# Reading the interface of a minibinder and a BRCT domain

Our target was a BRCT domain-containing protein from Ligilactobacillus: MMMNSLKNQKVVFTGILQTLRREEAIEYAKKKGAIIQNFVTDQTDILVLAPKQLDIFGRDIRSRKQIKAEELISQGYEIKIISETDFLNLIDQNNN

Our starting design was a helical minibinder of 94 residues: SKKKVKRVKKKIKKLLKVLEKKVDSLSEKKKEKFDKDKAVILELFEELKRPAVKLDALDDLASLIEAIMKNYFPEIYKKYAKSIDKIFAEIYSN

The two are predicted to dock like this:
Amino acid sequence: MMMNSLKNQKVVFTGILQTLRREEAIEYAKKKGAIIQNFVTDQTDILVLAPKQLDIFGRDIRSRKQIKAEELISQGYEIKIISETDFLNLIDQNNN
Amino acid sequence: SKKKVKRVKKKIKKLLKVLEKKVDSLSEKKKEKFDKDKAVILELFEELKRPAVKLDALDDLASLIEAIMKNYFPEIYKKYAKSIDKIFAEIYSN
Repeated sequence: MMMNSLKNQKVVFTGILQTLRREEAIEYAKKKGAIIQNFVTDQTDILVLAPKQLDIFGRDIRSRKQIKAEELISQGYEIKIISETDFLNLIDQNNN
Repeated sequence: SKKKVKRVKKKIKKLLKVLEKKVDSLSEKKKEKFDKDKAVILELFEELKRPAVKLDALDDLASLIEAIMKNYFPEIYKKYAKSIDKIFAEIYSN
């Protein structure tokens, strides 16, 4: 999957975003054509992983959303886990 | 539903109170780390005041409390593991 666009991508958020409130991030993603999901499924395309969750426990502590996404990836599903910075770049692209 | 969010939020707050009662059993270094982790929990509670992000924020909040309990209080986690699983089941139920 190419990370050039959020159009028609099914997106889940986990953790506390540093730059945006989750509600704001959802609104921006929807404007770019994203489909927002509350939970990770085998149909999810993107999990946005906020850095504060990692800072608390290092890289070994994961939400159940992250664990589910990683399990599905190991089973061959095409889910991308991206950073908040990557997400911000996707909503700020000039190809609106 | 709104009623589900309130029930789950109360259960999560009870778990946080259990942790707070046990913090004195931690070493001084672990207390400092616990206080940082608690601050993230409190920030997530502020997001729960926003109606638009209820269920997915509850998943994150429950996950964080579970991780804290496992890491700092594994004996207490053994007591509450089933209660935590029921919280997630309630979040995912229709």

Let's begin with the site. The target offered nonpolar surface at I16, I26, F39, I56, F57 and I61. Among those residues sat the positive charges of R21, R22, K52, R64 and K65, and the negative charge of E23. The binder faced them with helices 2, 3 and 4 and the loop between helices 2 and 3.

Every structure and binding outcome here was computed, not measured. Each variant was made from the best design so far, which I'll call the current lead, and was compared with it.

## 1. E66D

Predicted binding to the target was impaired under E66D. In the starting design, E66 on binder helix 3 formed a salt bridge with target R64. Aspartate keeps the charge but is one carbon shorter, and this variant could not be placed on the target with confidence. That suggested reach mattered as well as charge.

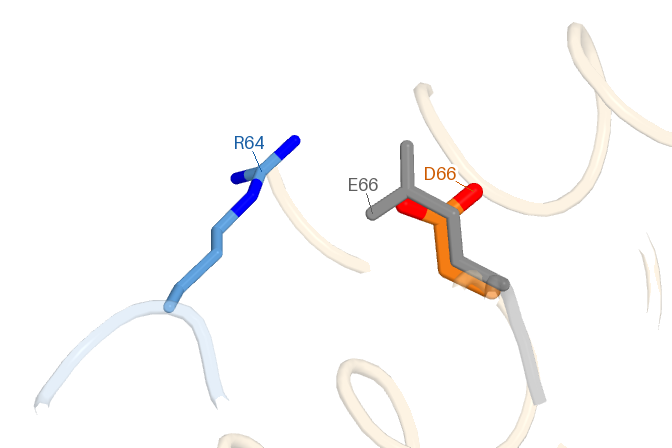
E66D beside target R64, with the old side chain in gray, the new one in orange and target residues in blue. Only one of the repeated predictions is pictured each time, with dashes for its possible hydrogen bonds; the discussion ignores those that don't recur across predictions.

## 2. V40F

V40F in the binder was expected to lower affinity. V40, on helix 2, only grazed target I16 and I56. You might think a larger nonpolar group would fill the gap, but phenylalanine left the binding mode uncertain. Perhaps the ring needed more room than it had.

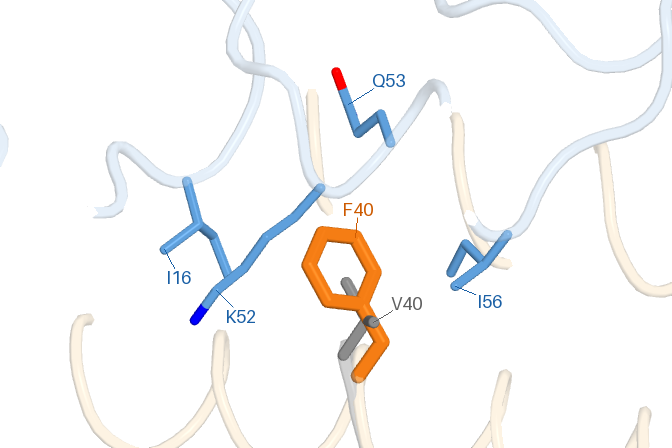
V40F with target I16, K52, Q53 and I56.

## 3. F88R

Against the current lead, F88R was predicted to lose on binding. The ring of F88, on binder helix 4, lay against target R64, and aromatic rings make good partners for arginine's flat, charged tip. The variant gave no reliable complex, plausibly because it replaced that pairing with two neighboring positive charges.

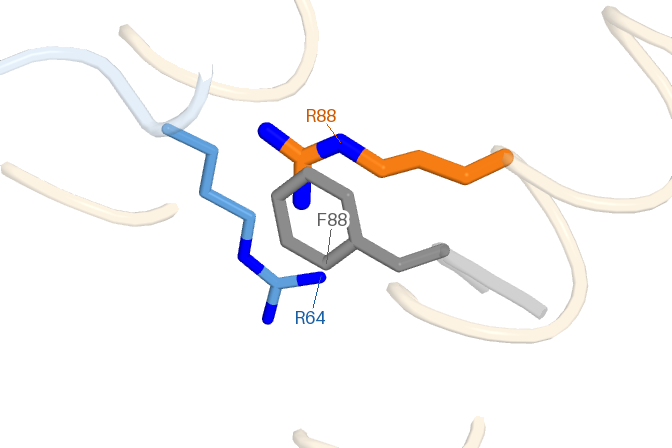
F88R next to target R64.

## 4. I68V

I68V gave a binder predicted to be on par with the current lead. I68, on helix 3, rested against target F57, while the smaller valine made no consistent contact with the target. Apparently that touch contributed little. The lead kept its isoleucine.

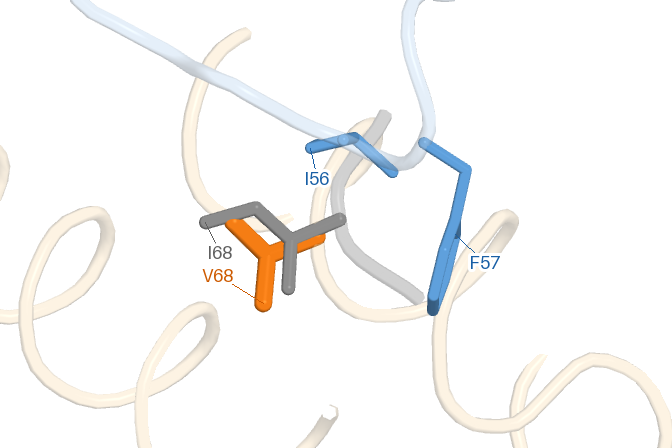
I68V with target I56 and F57.

## 5. R50K

The predicted effect of R50K was weaker binding. R50, in the binder's loop, packed against target E23 and formed a salt bridge with it, despite the like charge of target R21 nearby. Lysine kept the charge, yet no trustworthy arrangement emerged. Arginine's broader tip, with its extra hydrogen-bond donors, may have suited this spot better.

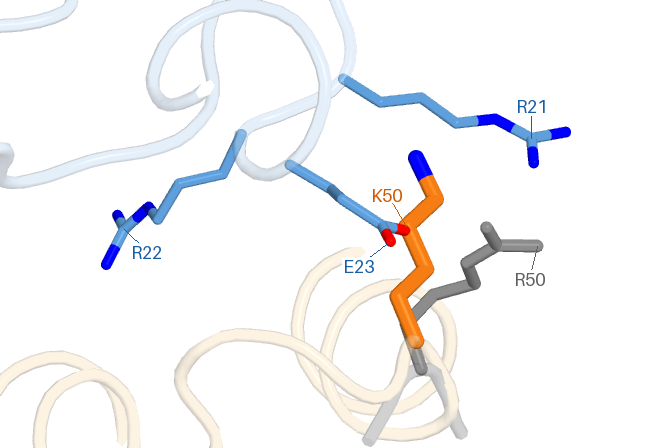
R50K laid onto the earlier design's pose, with target R21, R22 and E23.

## 6. V53K

Under V53K, modelled binding suffered. V53, in the same binder loop, sat against target R22. With lysine there, the binder's placement became uncertain. A reasonable reading is that a compact, neutral group could lie beside that arginine where a long, positive one was repelled.

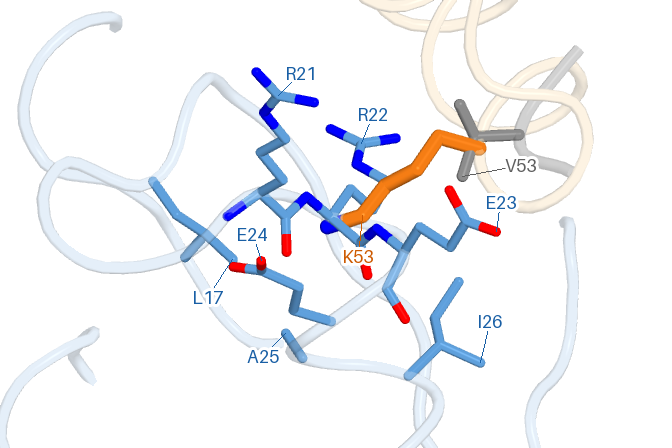
V53K laid onto the earlier design's pose, with target residues including R21, R22, E23 and I26.

## 7. E43W

E43W was expected to leave affinity intact. On binder helix 2, both the glutamate and the tryptophan leaned on target I16, and elsewhere binder Y72 picked up a contact with target F57. The much larger side chain brought no clear net benefit, so the starting design remained the current lead.

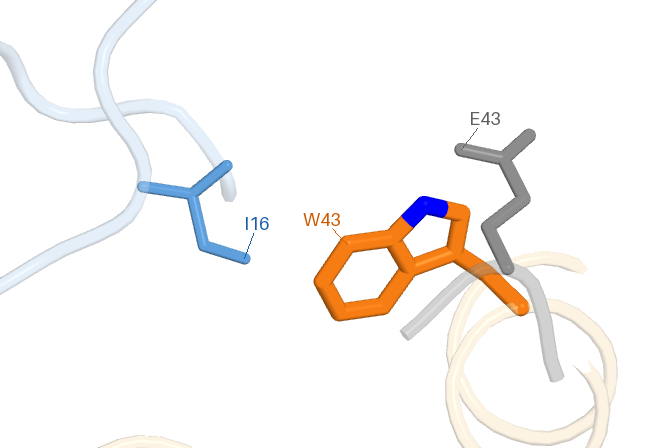
E43W near target I16, with the old binder laid onto the new pose.

## 8. F88M

F88M fell behind the current lead on predicted binding. Unlike the earlier arginine, methionine put no positive charge beside target R64, and still the complex could not be modelled confidently. So being nonpolar seemed insufficient at binder position 88, which pointed to the flat aromatic ring itself.

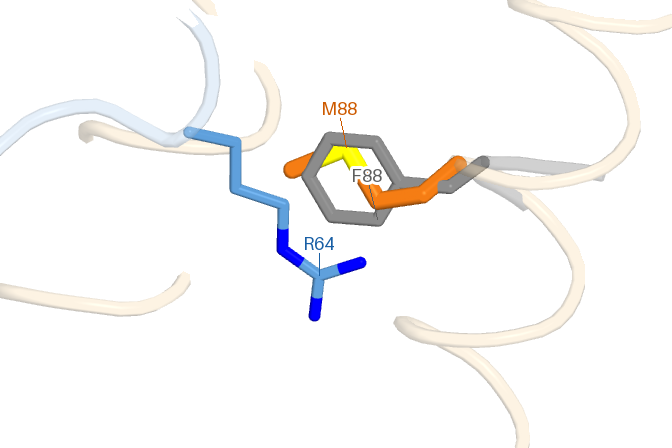
F88M next to target R64.

## 9. Y72L

Y72L gave what was predicted to be a better binder than the current lead. Y72, on helix 3, only brushed target F57, and leucine had no lasting target contact. Elsewhere, binder S63 gained packing against target F57. The helix may have settled a little differently, though the contacts don't fully explain the gain. Y72L was carried forward in the new lead.

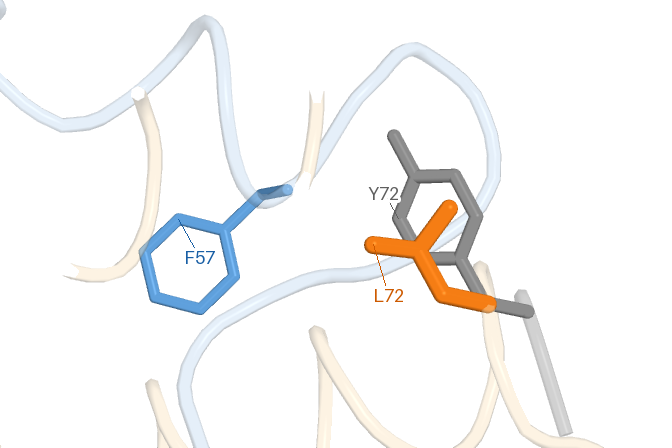
Y72L with target F57.

## 10. E66Y

The expected effect of E66Y was much weaker binding. Tyrosine removed the charge that binder E66 had paired with target R64 and added a bulky ring, and no convincing complex was found. Together with E66D, this suggested that the position needed both a negative charge and the length to deliver it.

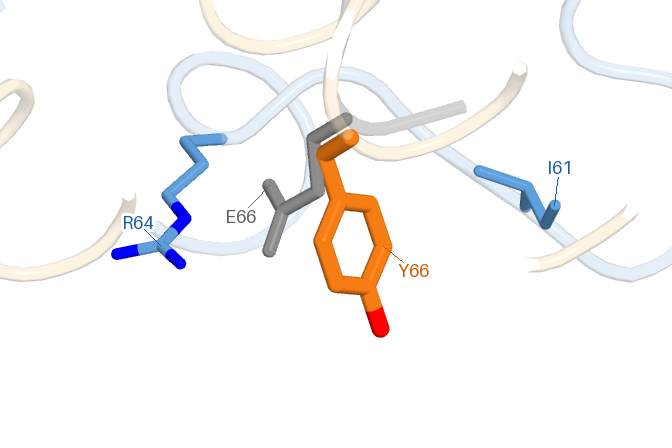
E66Y laid onto the earlier design's pose, with target I61 and R64.

## 11. E47K

Predicted binding was severely impaired under E47K. That may surprise you, since E47 on binder helix 2 made only glancing contact with target I16 and R22. But charges act at a distance, and swapping negative for positive near that arginine probably turned attraction into repulsion. The variant had no well-defined placement.

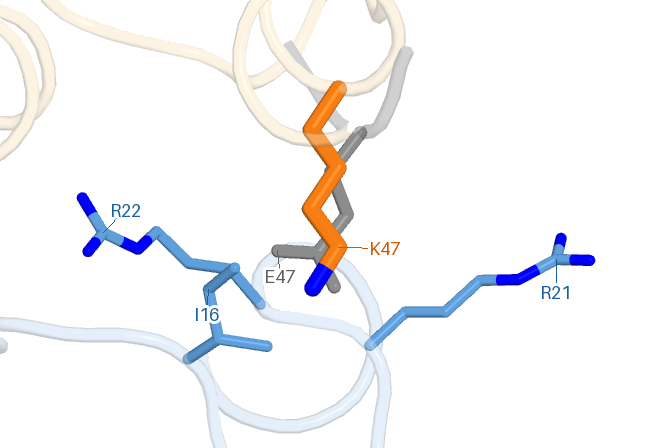
E47K laid onto the earlier design's pose, with target I16, R21 and R22.

## 12. E43K

E43K in the binder was expected to lower affinity. In the current lead, E43 now formed a salt bridge with target K52, whereas lysine just packed against target I16. Packing was also lost between binder D56 and target N38, binder D60 and target T14, and binder S63 and target F57. Since neutral tryptophan had been tolerated in the starting design, the trouble may have been the added positive charge as much as the missing bridge.

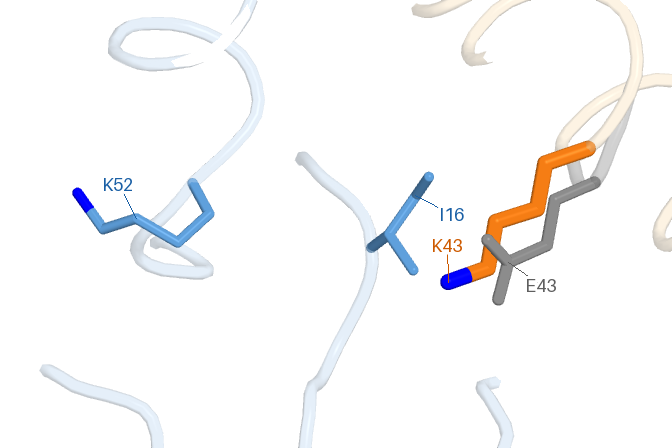
E43K with target I16 and K52.

## 13. L44Y

Against the current lead, L44Y was predicted to tie on binding. L44, on binder helix 2, touched target I16. Tyrosine kept that contact and extended it to target G15. There seemed to be room for a ring but little reward for one, and the change was not kept.

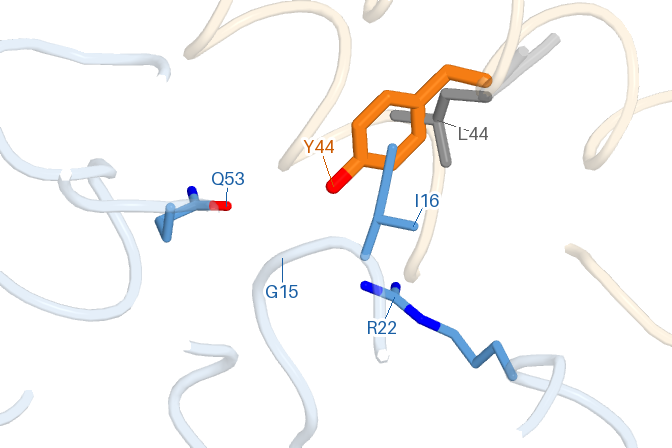
L44Y with target G15, I16, R22 and Q53.

## 14. F88D

F88D gave what was expected to be a far poorer binder than the current lead. On paper, an aspartate facing target R64 could make a salt bridge, but the modelling found no dependable complex. Binder E66 and D85 already supplied acidic partners for that arginine. What position 88 apparently contributed was a broad face to lie against, and aspartate had none.

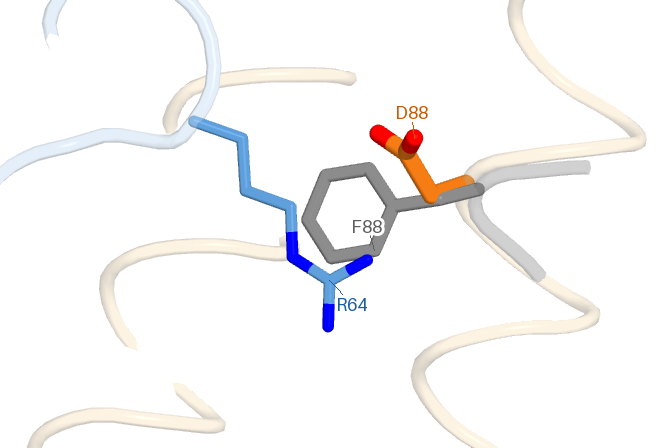
F88D laid onto the earlier design's pose, beside target R64.

## 15. D56M

The predicted effect of D56M was much stronger binding. D56, on binder helix 3, had formed a salt bridge with target R22, packed against target N38 and made a backbone hydrogen bond to target K65. Methionine gave up the salt bridge but lay against target R22 and N38, and also reached target I26.

Why might that trade pay off? A flexible, nonpolar chain can cover isoleucine and the carbon stem of arginine without the cost of pulling water off a charged group. D56M joined Y72L in the current lead.

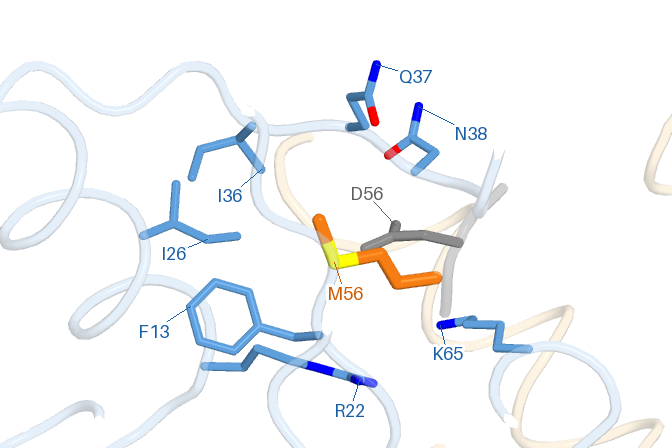
D56M with target residues including R22, I26, N38 and K65.

## 16. E47F

Under E47F, computed binding was heavily impaired. In this lead, binder E47 formed a salt bridge with target R22, and phenylalanine found no stable target contact in its place. Binder V53 also lost its packing against that arginine. Binder D59 gained a salt bridge to target K65, and binder R50 no longer sat close to target R21, but these apparently did not compensate. Both changes at position 47 thus pointed to a need for its negative charge.

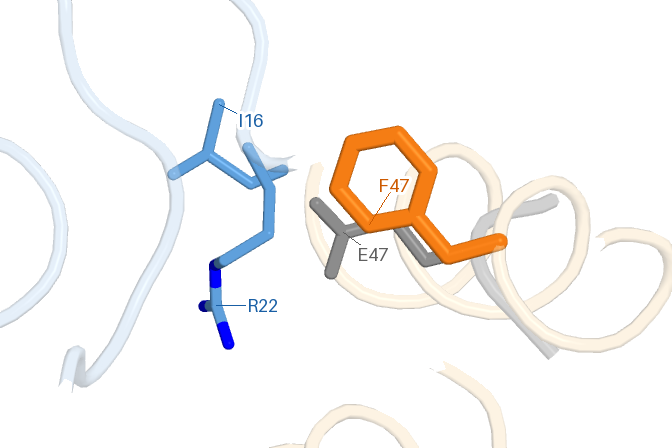
E47F with target I16 and R22.

## 17. Y92R

Y92R in the binder was expected to raise affinity. On helix 4, tyrosine had rested against target F39, and arginine did too, while binder N71 gained a contact with target I61. A positive charge over an aromatic ring can form a cation–π interaction, which may have helped, as may the added contact. Y92R was carried forward.

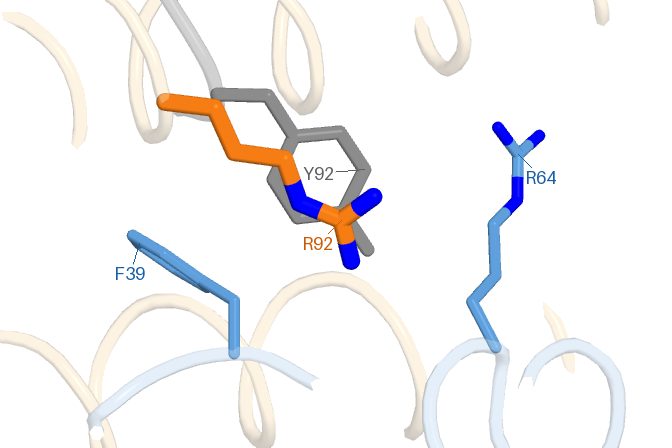
Y92R with target F39 and R64.

## What this target wants from a binder

The best design overall was Y72L+D56M+Y92R: SKKKVKRVKKKIKKLLKVLEKKVDSLSEKKKEKFDKDKAVILELFEELKRPAVKLMALDDLASLIEAIMKNLFPEIYKKYAKSIDKIFAEIRSN

It was predicted to bind far better than the starting design, and its interface was modelled with confidence.

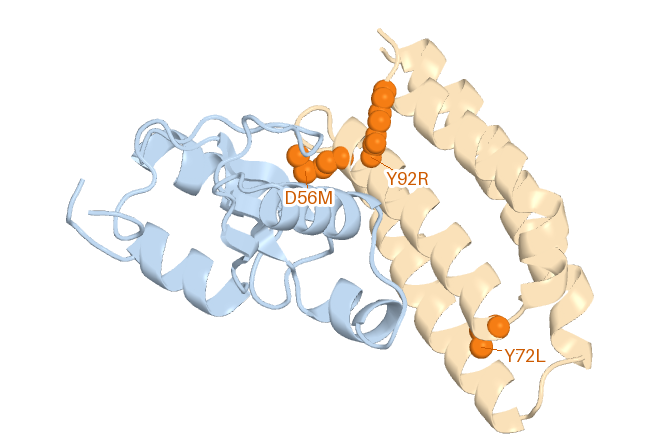
The whole final complex, with the target in pale blue, the binder in pale orange and the side chains changed by Y72L+D56M+Y92R as orange spheres.

So what should you take home? Binder helix 3 ran through the middle of the modelled interface. Its D60 hydrogen-bonded to target T14 and the backbone of G15, and formed salt bridges with target R22 and K65, while its S63, L64 and A67 covered target F57. Those binder positions were never varied, so their importance is inferred from the structure alone.

Around target R64, the predictions favored a full-length glutamate at binder position 66 and phenylalanine at 88. Around target R22, E23 and I26, they favored a binder with glutamate at 47, arginine at 50, a compact valine at 53 and a long, nonpolar methionine at 56. They also preferred leucine to tyrosine at binder position 72, and arginine to tyrosine at 92, opposite target F39.

The predictions argued against lysine at binder positions 43, 47, 50 and 53, and against a bulky ring at 40, 47 or 66. Extra bulk at 43 or 44 and a smaller side chain at 68 made little difference. Above all, they favored matching each side chain to its own surroundings, since the target's R22 and R64 were each best served by acidic partners and nonpolar packing together.